A tyrosine on a loop marks one edge of our site, a patch of strands mixing hydrophobic and charged side chains on the small ribosomal subunit protein bS6 from Bacteria division WOR-3.

The target sequence: MGGKLNNYEIAALLTPDLSERDVQKFIRELKGLLEKHGATEIGQEKVERRPLAYQVKKHTEGYYIFIDFTAPATAPQDIRNEFRHREELLRLAFIRKPLPQTKPEPEPAEEPAPEVENG

The starting binder, a 71-residue minibinder: SPEEEYRARIRRAFYLIAGSPGIEAIRRGEEPEEEEEDPYFYVFDLEEFMRLAEIAERILERRRAEEAAAQ

Folding the sequences together gives this model.
């Protein structure tokens, strides 16, 4: 039984100097780190290559990656630590979302089977 | 769906924020320097994120208007 979980979206911006294969490799790595740090309900990633509104490290475009997931409150910090030296990663944000209105939460464990009390 | 709606809003907000050279200047309502800054590594609540995106949008609109006027 896990502790309190939060709903997050991770949003990342990568340098355009990557091939699509490199972007997919980054996504696989990110999902692995999410799982390592207790994430569940890891959603399908959305990937877009778009122009930037402003130049970032001489780039005028980049790859945007969005993944939603559920994880303990410690996961964003741990994942940021894993990525802090990645040159291809230009921006990283975790956005804590309010609880979903009707998304199933982890089902409660079935009620304990009736047991004879042993005082 | 509400989750897809939230995701679309987050994408739009991130396009505005990530395309800006500095988030701390955005928080102050100031135009960031054109020089690049270190990568942003932040954790936000959704409401804060959307408010920052609104600020970033106003900054970018102001910059575009100034650039158009200077031509």

Every structure and outcome here is computed, and none has been confirmed by experiment. The binder lays its first helix across the target's strands, runs a loop along one of them, and adds contacts from its third helix. Each design is compared with the template, the best binder so far.

## Design 1

We change alanine 18 to valine in the first helix, and serine 20 to aspartate and phenylalanine 41 to methionine in loops. Ala18 rests against the target's Arg91, Ser20 makes a backbone hydrogen bond to it, and Phe41 touches the target's Arg80 and Leu92.

The calculation strongly disfavors this design. It finds no reliable placement for the binder, so we have no contacts to explain the loss.

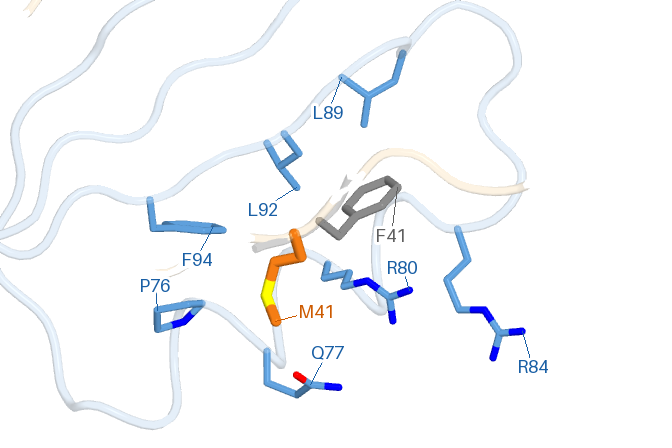
Phenylalanine 41 to methionine near the target's Arg80 and Leu92, with the old side chain gray, the new one orange and target residues blue. In every panel, a dashed line is a polar contact in that particular model; the text goes by what most predictions agree on, which may be fewer bonds.

## Design 2

Serine 20 to aspartate returns, now with arginine 11 to methionine. In the first helix, Arg11 lies against the target's Phe66 and the like-charged Lys46.

The pair is disfavored. Met11 touches the target's Glu48 and Phe66, while Asp20 meets its Tyr54 but loses the bond to Arg91. That lost bond may matter, as may an uncharged side chain beside a glutamate.

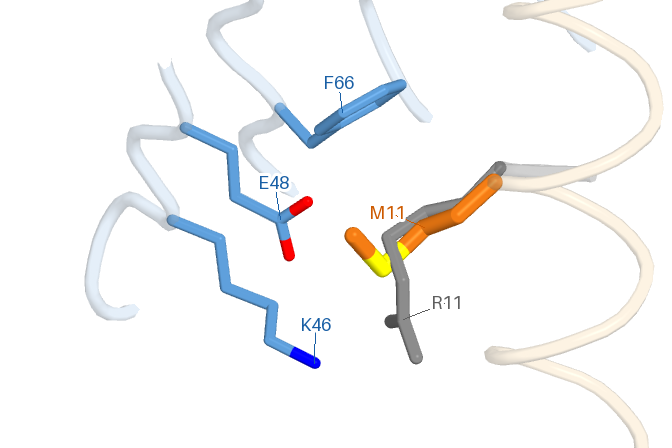
Arginine 11 to methionine, with the target's Lys46, Glu48 and Phe66.

## Design 3

In the long loop we change glutamate 36 to glutamine, phenylalanine 41 to glutamate and phenylalanine 44 to tryptophan. Glu36 grazes the target's Lys57, and Phe41 touches its Arg80 and Leu92. Phe44 contacts the target's Ala93 and pairs, backbone to backbone, with Phe94 and Arg96.

The calculation is indifferent. Gln36 and Glu41 make no lasting contact, but Trp44 keeps the backbone pairing. The ring at 41 therefore looks dispensable.

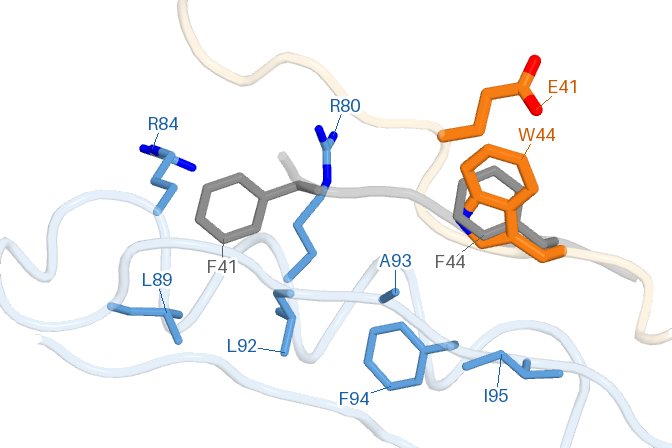
Phenylalanine 44 to tryptophan and phenylalanine 41 to glutamate, with target residues including Arg80, Leu92 and Phe94.

## Design 4

Next come alanine 18 to asparagine, beside the target's Arg91, and phenylalanine 44 to leucine, over its Ala93.

The result is essentially level with the template. Asn18 reaches the target's Tyr64 and makes a backbone hydrogen bond to Arg91. Leu44 gives up Ala93 and keeps both backbone bonds, suggesting that this position works mainly through its main chain.

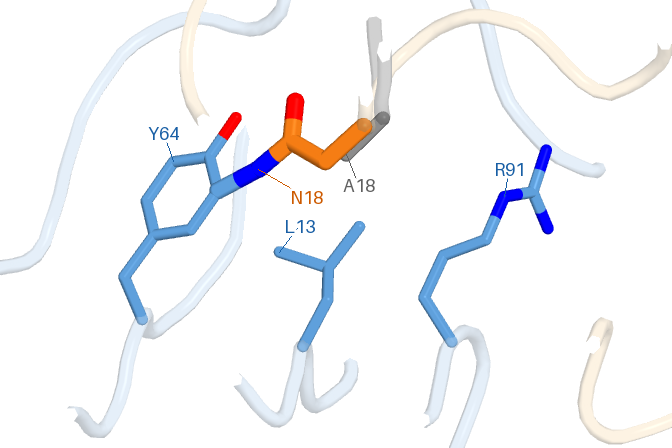
Alanine 18 to asparagine, with the target's Leu13, Tyr64 and Arg91.

## Design 5

We change two loop residues, proline 21 to leucine and tyrosine 40 to asparagine. Pro21 sits against the target's Tyr54, while Tyr40 leans on its Arg91 and shares a backbone bond with Leu92.

The design is neither favored nor disfavored. Leu21 drifts out of contact, and Asn40 retains only the backbone bond. Neither original side chain seems essential in this template.

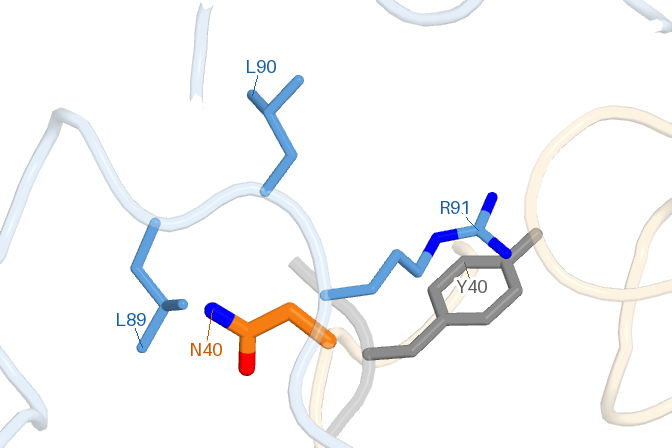
Tyrosine 40 to asparagine, with the target's Leu89, Leu90 and Arg91.

## Design 6

Here the changes are valine 43 to aspartate and leucine 60 to isoleucine. Val43, in the loop, touches the target's Phe94. Leu60, in the third helix, touches its Ala53 and Tyr54.

Again the calculation sees little difference, and we keep the starting template. Asp43 contacts the target's Pro76 instead, and Ile60 holds on to Ala53. Both positions appear to have some latitude.

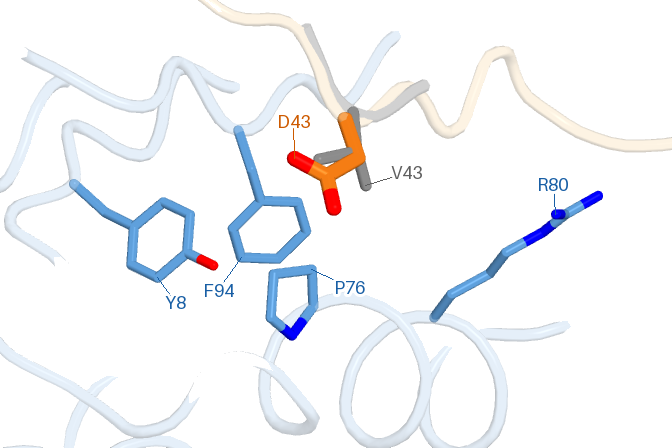
Valine 43 to aspartate, with the target's Tyr8, Pro76, Arg80 and Phe94.

## Design 7

Now we combine proline 21 to aspartate, phenylalanine 44 to tyrosine and aspartate 45 to asparagine. Pro21 touches the target's Tyr54, Phe44 lies along its strand at Ala93, and Asp45 brushes its Arg96.

This combination is heavily disfavored. Yet Asp21 gains a salt bridge to the target's Arg91, Tyr44 keeps the backbone pairing, and Asn45 still brushes Arg96. The binder's Arg7 does approach the like-charged target residue Lys97, but the contacts hardly explain so large a drop.

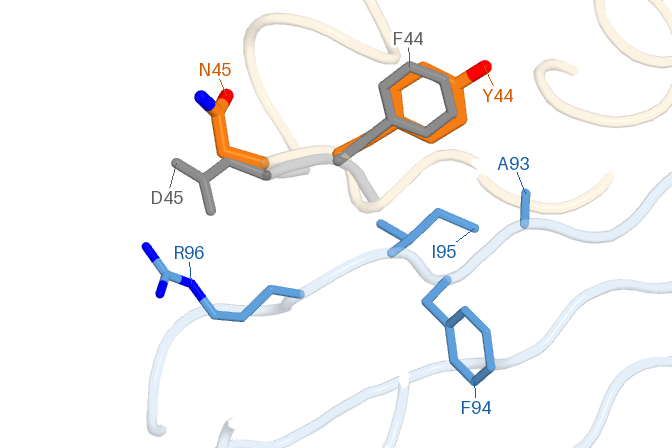
Phenylalanine 44 to tyrosine and aspartate 45 to asparagine, along the target's Ala93 to Arg96.

## Design 8

Consider two neighbors, tyrosine 40 to phenylalanine and phenylalanine 41 to aspartate. Tyr40 contacts the target's Arg91 and the backbone of Leu92, and Phe41 contacts its Arg80 and Leu92.

The calculation favors this design, which becomes the template. Phe40 loses the backbone bond but spreads over the target's Leu89, Leu90, Arg91 and Leu92, and Asp41 forms a salt bridge with Arg80. A plain ring suits leucines and a carboxylate suits arginine, so either could help. Charge alone seems insufficient, since the earlier Glu41 made no such bridge.

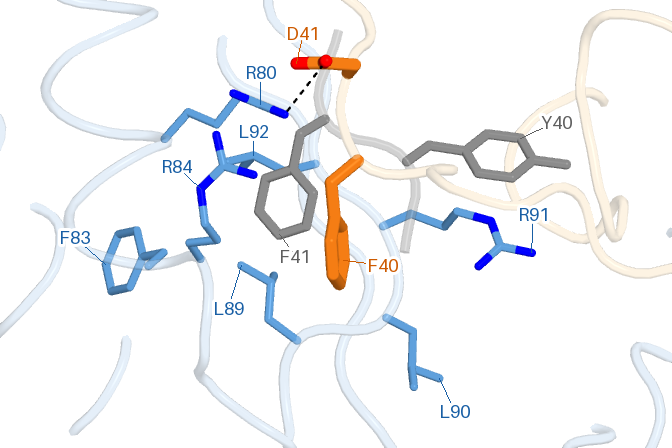
Tyrosine 40 to phenylalanine and phenylalanine 41 to aspartate, with the target's Arg80 and Leu89 to Leu92.

## Design 9

We change arginine 11 to lysine, isoleucine 23 to proline and tyrosine 42 to glutamate. Arg11 touches the target's Lys46 and Phe66. Ile23, in the second helix, has no regular target contact, and Tyr42, in the loop, shares a backbone bond with the target's Phe94.

These changes are favored and carried forward. Lys11 keeps Phe66 and trades its like-charged neighbor for a salt bridge with the target's Glu48, while the binder's Glu4 pairs with Lys46. Pro23 stays off the interface and Glu42 only skims it. Better charge matching is a plausible reason, though no change is tested alone.

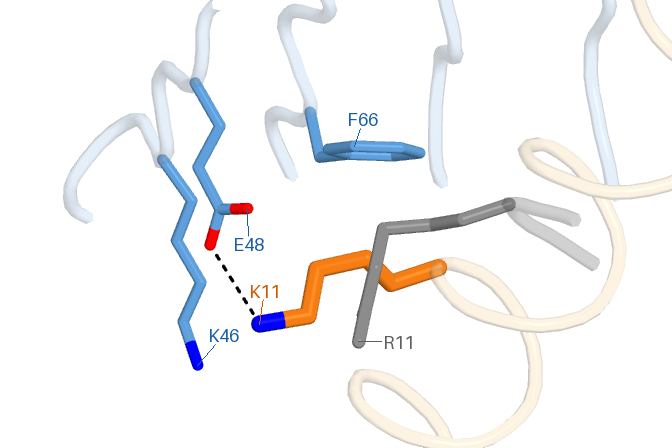
Arginine 11 to lysine, with the target's Lys46, Glu48 and Phe66.

## Design 10

The next pair is proline 21 to phenylalanine and arginine 58 to glutamine. Pro21 now just grazes the target's Tyr54, and Arg58, in the third helix, makes no steady contact.

It is disfavored by a wide margin. Phe21 settles against Tyr54 and Gln58 stays clear, but the binder's Glu4 loses its salt bridge and Asp41 stops packing on the target's Arg80. A local gain may be costing contacts elsewhere.

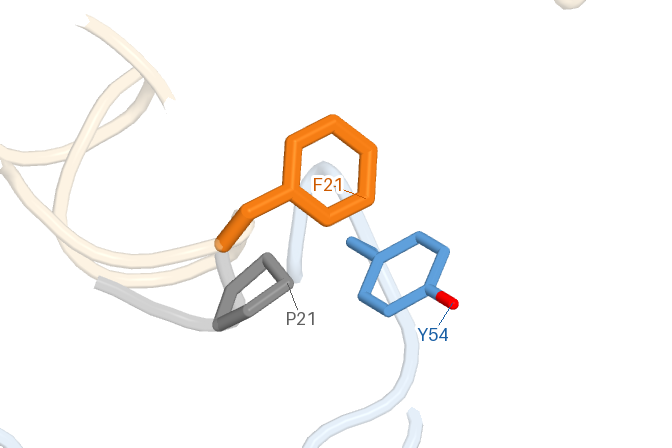
Proline 21 to phenylalanine, with the target's Tyr54.

## Design 11

We try serine 20 to phenylalanine and leucine 46 to phenylalanine. Ser20 now touches the target's Tyr54 as well as bonding to Arg91. Leu46, in the third helix, lies on the target's Ile95 and Pro98 and pairs with the backbone of Arg96.

The calculation favors the two rings, giving us a new template. Both keep their predecessors' partners, and the binder's Phe14 gains contact with the target's Arg91. The larger side chains probably cover the same surfaces more fully, though we cannot separate their contributions.

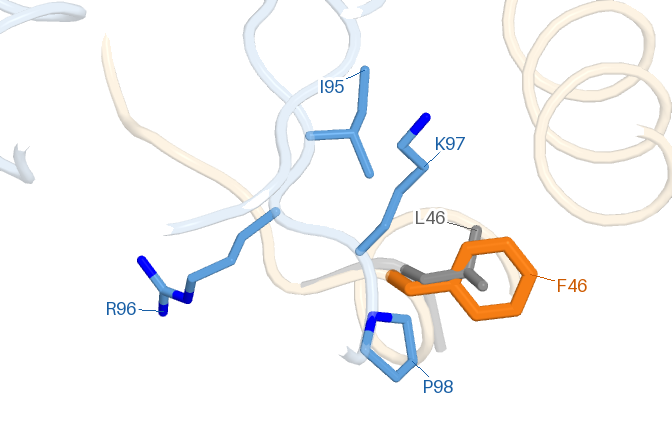
Leucine 46 to phenylalanine, with the target's Ile95 to Pro98.

## Design 12

Now we change isoleucine 10 to histidine and phenylalanine 49 to methionine. From the first and third helices, both touch the target's Ile95, and Ile10 also touches its Glu9 and Lys97.

The outcome is sharply disfavored. Both new residues still reach Ile95, but His10 leaves Lys97 and hydrogen-bonds to Glu9, while the binder's Arg7 loses its salt bridge there. Histidine may be displacing a better partner, and flexible methionine may cover Ile95 less well.

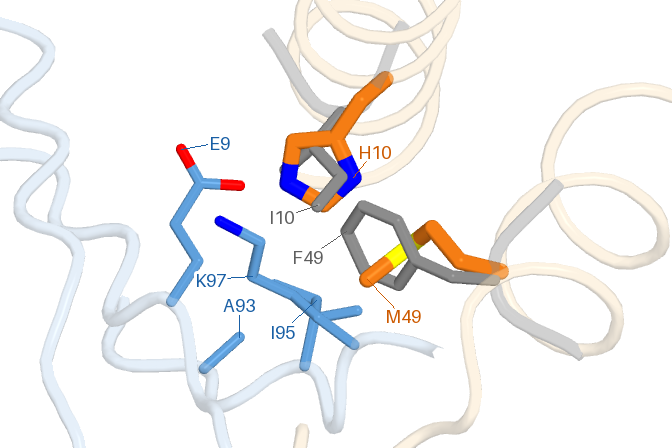
Isoleucine 10 to histidine and phenylalanine 49 to methionine, with the target's Glu9, Ala93, Ile95 and Lys97.

## Design 13

In the first helix we change lysine 11 to leucine and phenylalanine 14 to tryptophan. Lys11 here touches only the target's Phe66. Phe14 sits among the target's Ala11, Ala12, Leu13, Tyr64, Phe66 and Arg91.

The calculation strongly disfavors them. Leu11 adds the target's Lys46, Trp14 exchanges Ala12 and Leu13 for Ala93, and the binder's Arg7 loses several contacts. Tryptophan may be too bulky to seat the helix. This is also the second losing design with no positive charge at 11.

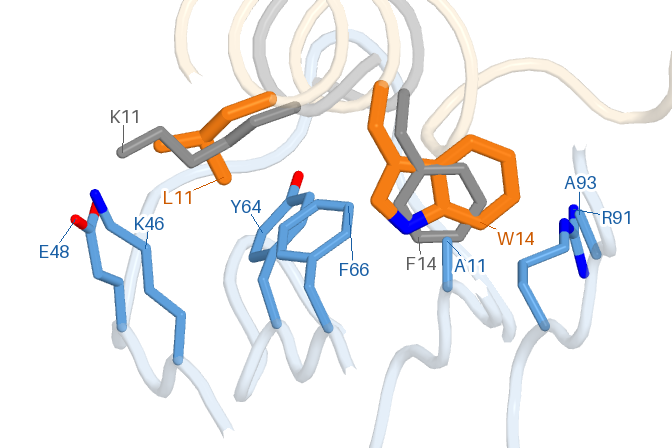
Phenylalanine 14 to tryptophan and lysine 11 to leucine, with target residues including Ala11, Lys46, Tyr64 and Phe66.

## Design 14

We change proline 21 to valine and glutamate 42 to valine. Pro21 rests on the target's Tyr54, and Glu42 skims its Arg80 and Phe94.

This design is disfavored. Val21 leaves Tyr54, both valines make only glancing contacts, and the binder's Arg7 loses its hydrogen bond to the backbone of the target's Phe66. Losing proline's rigidity, or a negative charge near Arg80, could contribute.

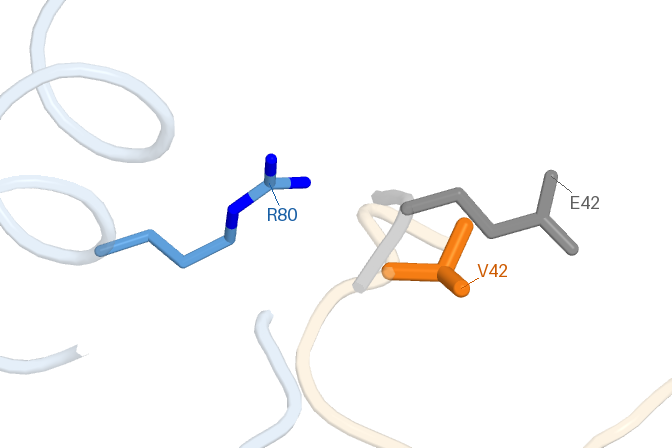
Glutamate 42 to valine, with the target's Arg80.

## Design 15

Take phenylalanine 40 to glutamate with phenylalanine 46 to tryptophan. Phe40 now leans only on the target's Arg91, while Phe46 covers its Ile95 and Pro98.

The pair is strongly disfavored by the calculation. Glu40 exchanges Arg91 for a backbone hydrogen bond to the target's Arg80. Trp46 keeps Pro98 and its backbone pairing but loses Ile95. Since asparagine at 40 was tolerated in an earlier template, the likelier problems are the new charge or an oversized ring at 46.

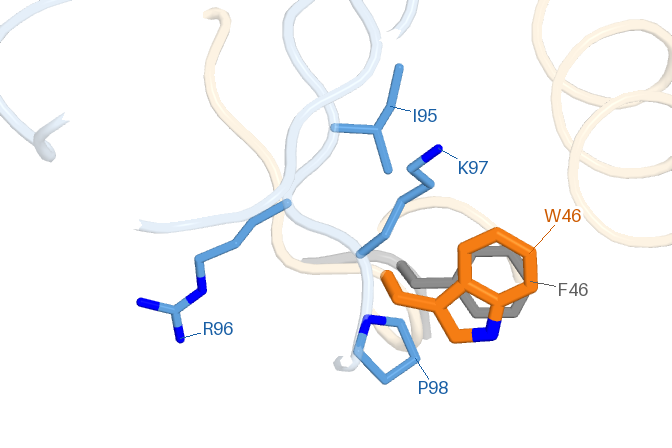
Phenylalanine 46 to tryptophan, with the target's Ile95 to Pro98.

## Design 16

We change phenylalanine 44 to lysine and leucine 60 to asparagine. Phe44 pairs with the backbone of the target's Phe94 and Arg96, and Leu60 touches its Ala53.

The calculation disfavors the result. Lys44 keeps both backbone bonds, and Asn60 moves to the target's Tyr54. A positive charge may be unwelcome along this arginine-bearing strand, or a polar residue may suit Ala53 poorly.

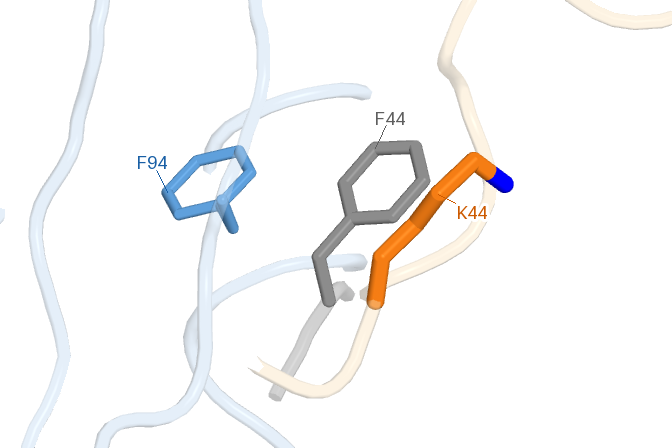
Phenylalanine 44 to lysine, with the target's Phe94.

## What the predictions favor

The best binder is design 11, which carries the changes from designs 8 and 9 as well. It is strongly favored over the start, and its interface is predicted with confidence.

Its sequence: SPEEEYRARIKRAFYLIAGFPGPEAIRRGEEPEEEEEDPFDEVFDFEEFMRLAEIAERILERRRAEEAAAQ

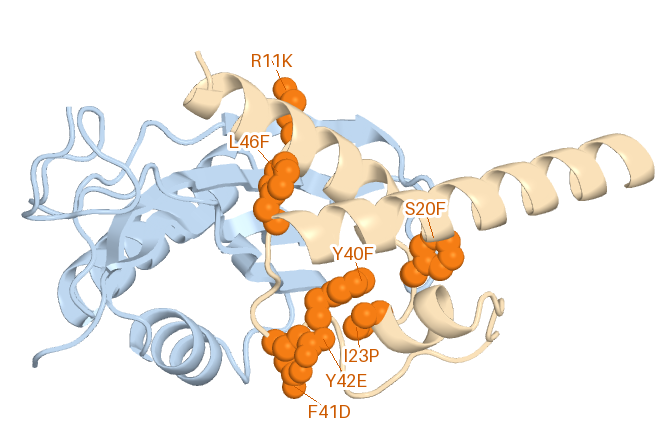
The final complex, with the target pale blue, the binder pale orange and side chains that differ from the start as orange spheres.

The predictions favor a hydrophobic center. The binder's Phe14 and Tyr15 cover the target's Tyr64 and Phe66, while Ile10, Phe46 and Phe49 gather around its Ile95. Phe20 and Pro21 meet the target's Tyr54, and Phe40 lies on its Arg91. Backbone bonds from positions 44 and 46 fasten the binder to the strand at Phe94 and Arg96, and leucine or tryptophan can stand in at 44.

Around that center, they favor complementary charge: the binder's Arg7 with the target's Glu9 and Asp68, Asp41 near its Arg80, and Asp45 with its Arg96. Lysine is preferred at 11, although its bridge to the target's Glu48 is absent from the final model.

Because changes came in groups, the warnings are tentative. The predictions lean against tryptophan at 14 or 46, hydrophobic residues at 11, histidine at 10, aspartate at 20, glutamate at 40, lysine or tyrosine at 44, and most replacements tried for Pro21. Above all, they favor keeping the existing network intact, since a new contact often arrives with losses elsewhere.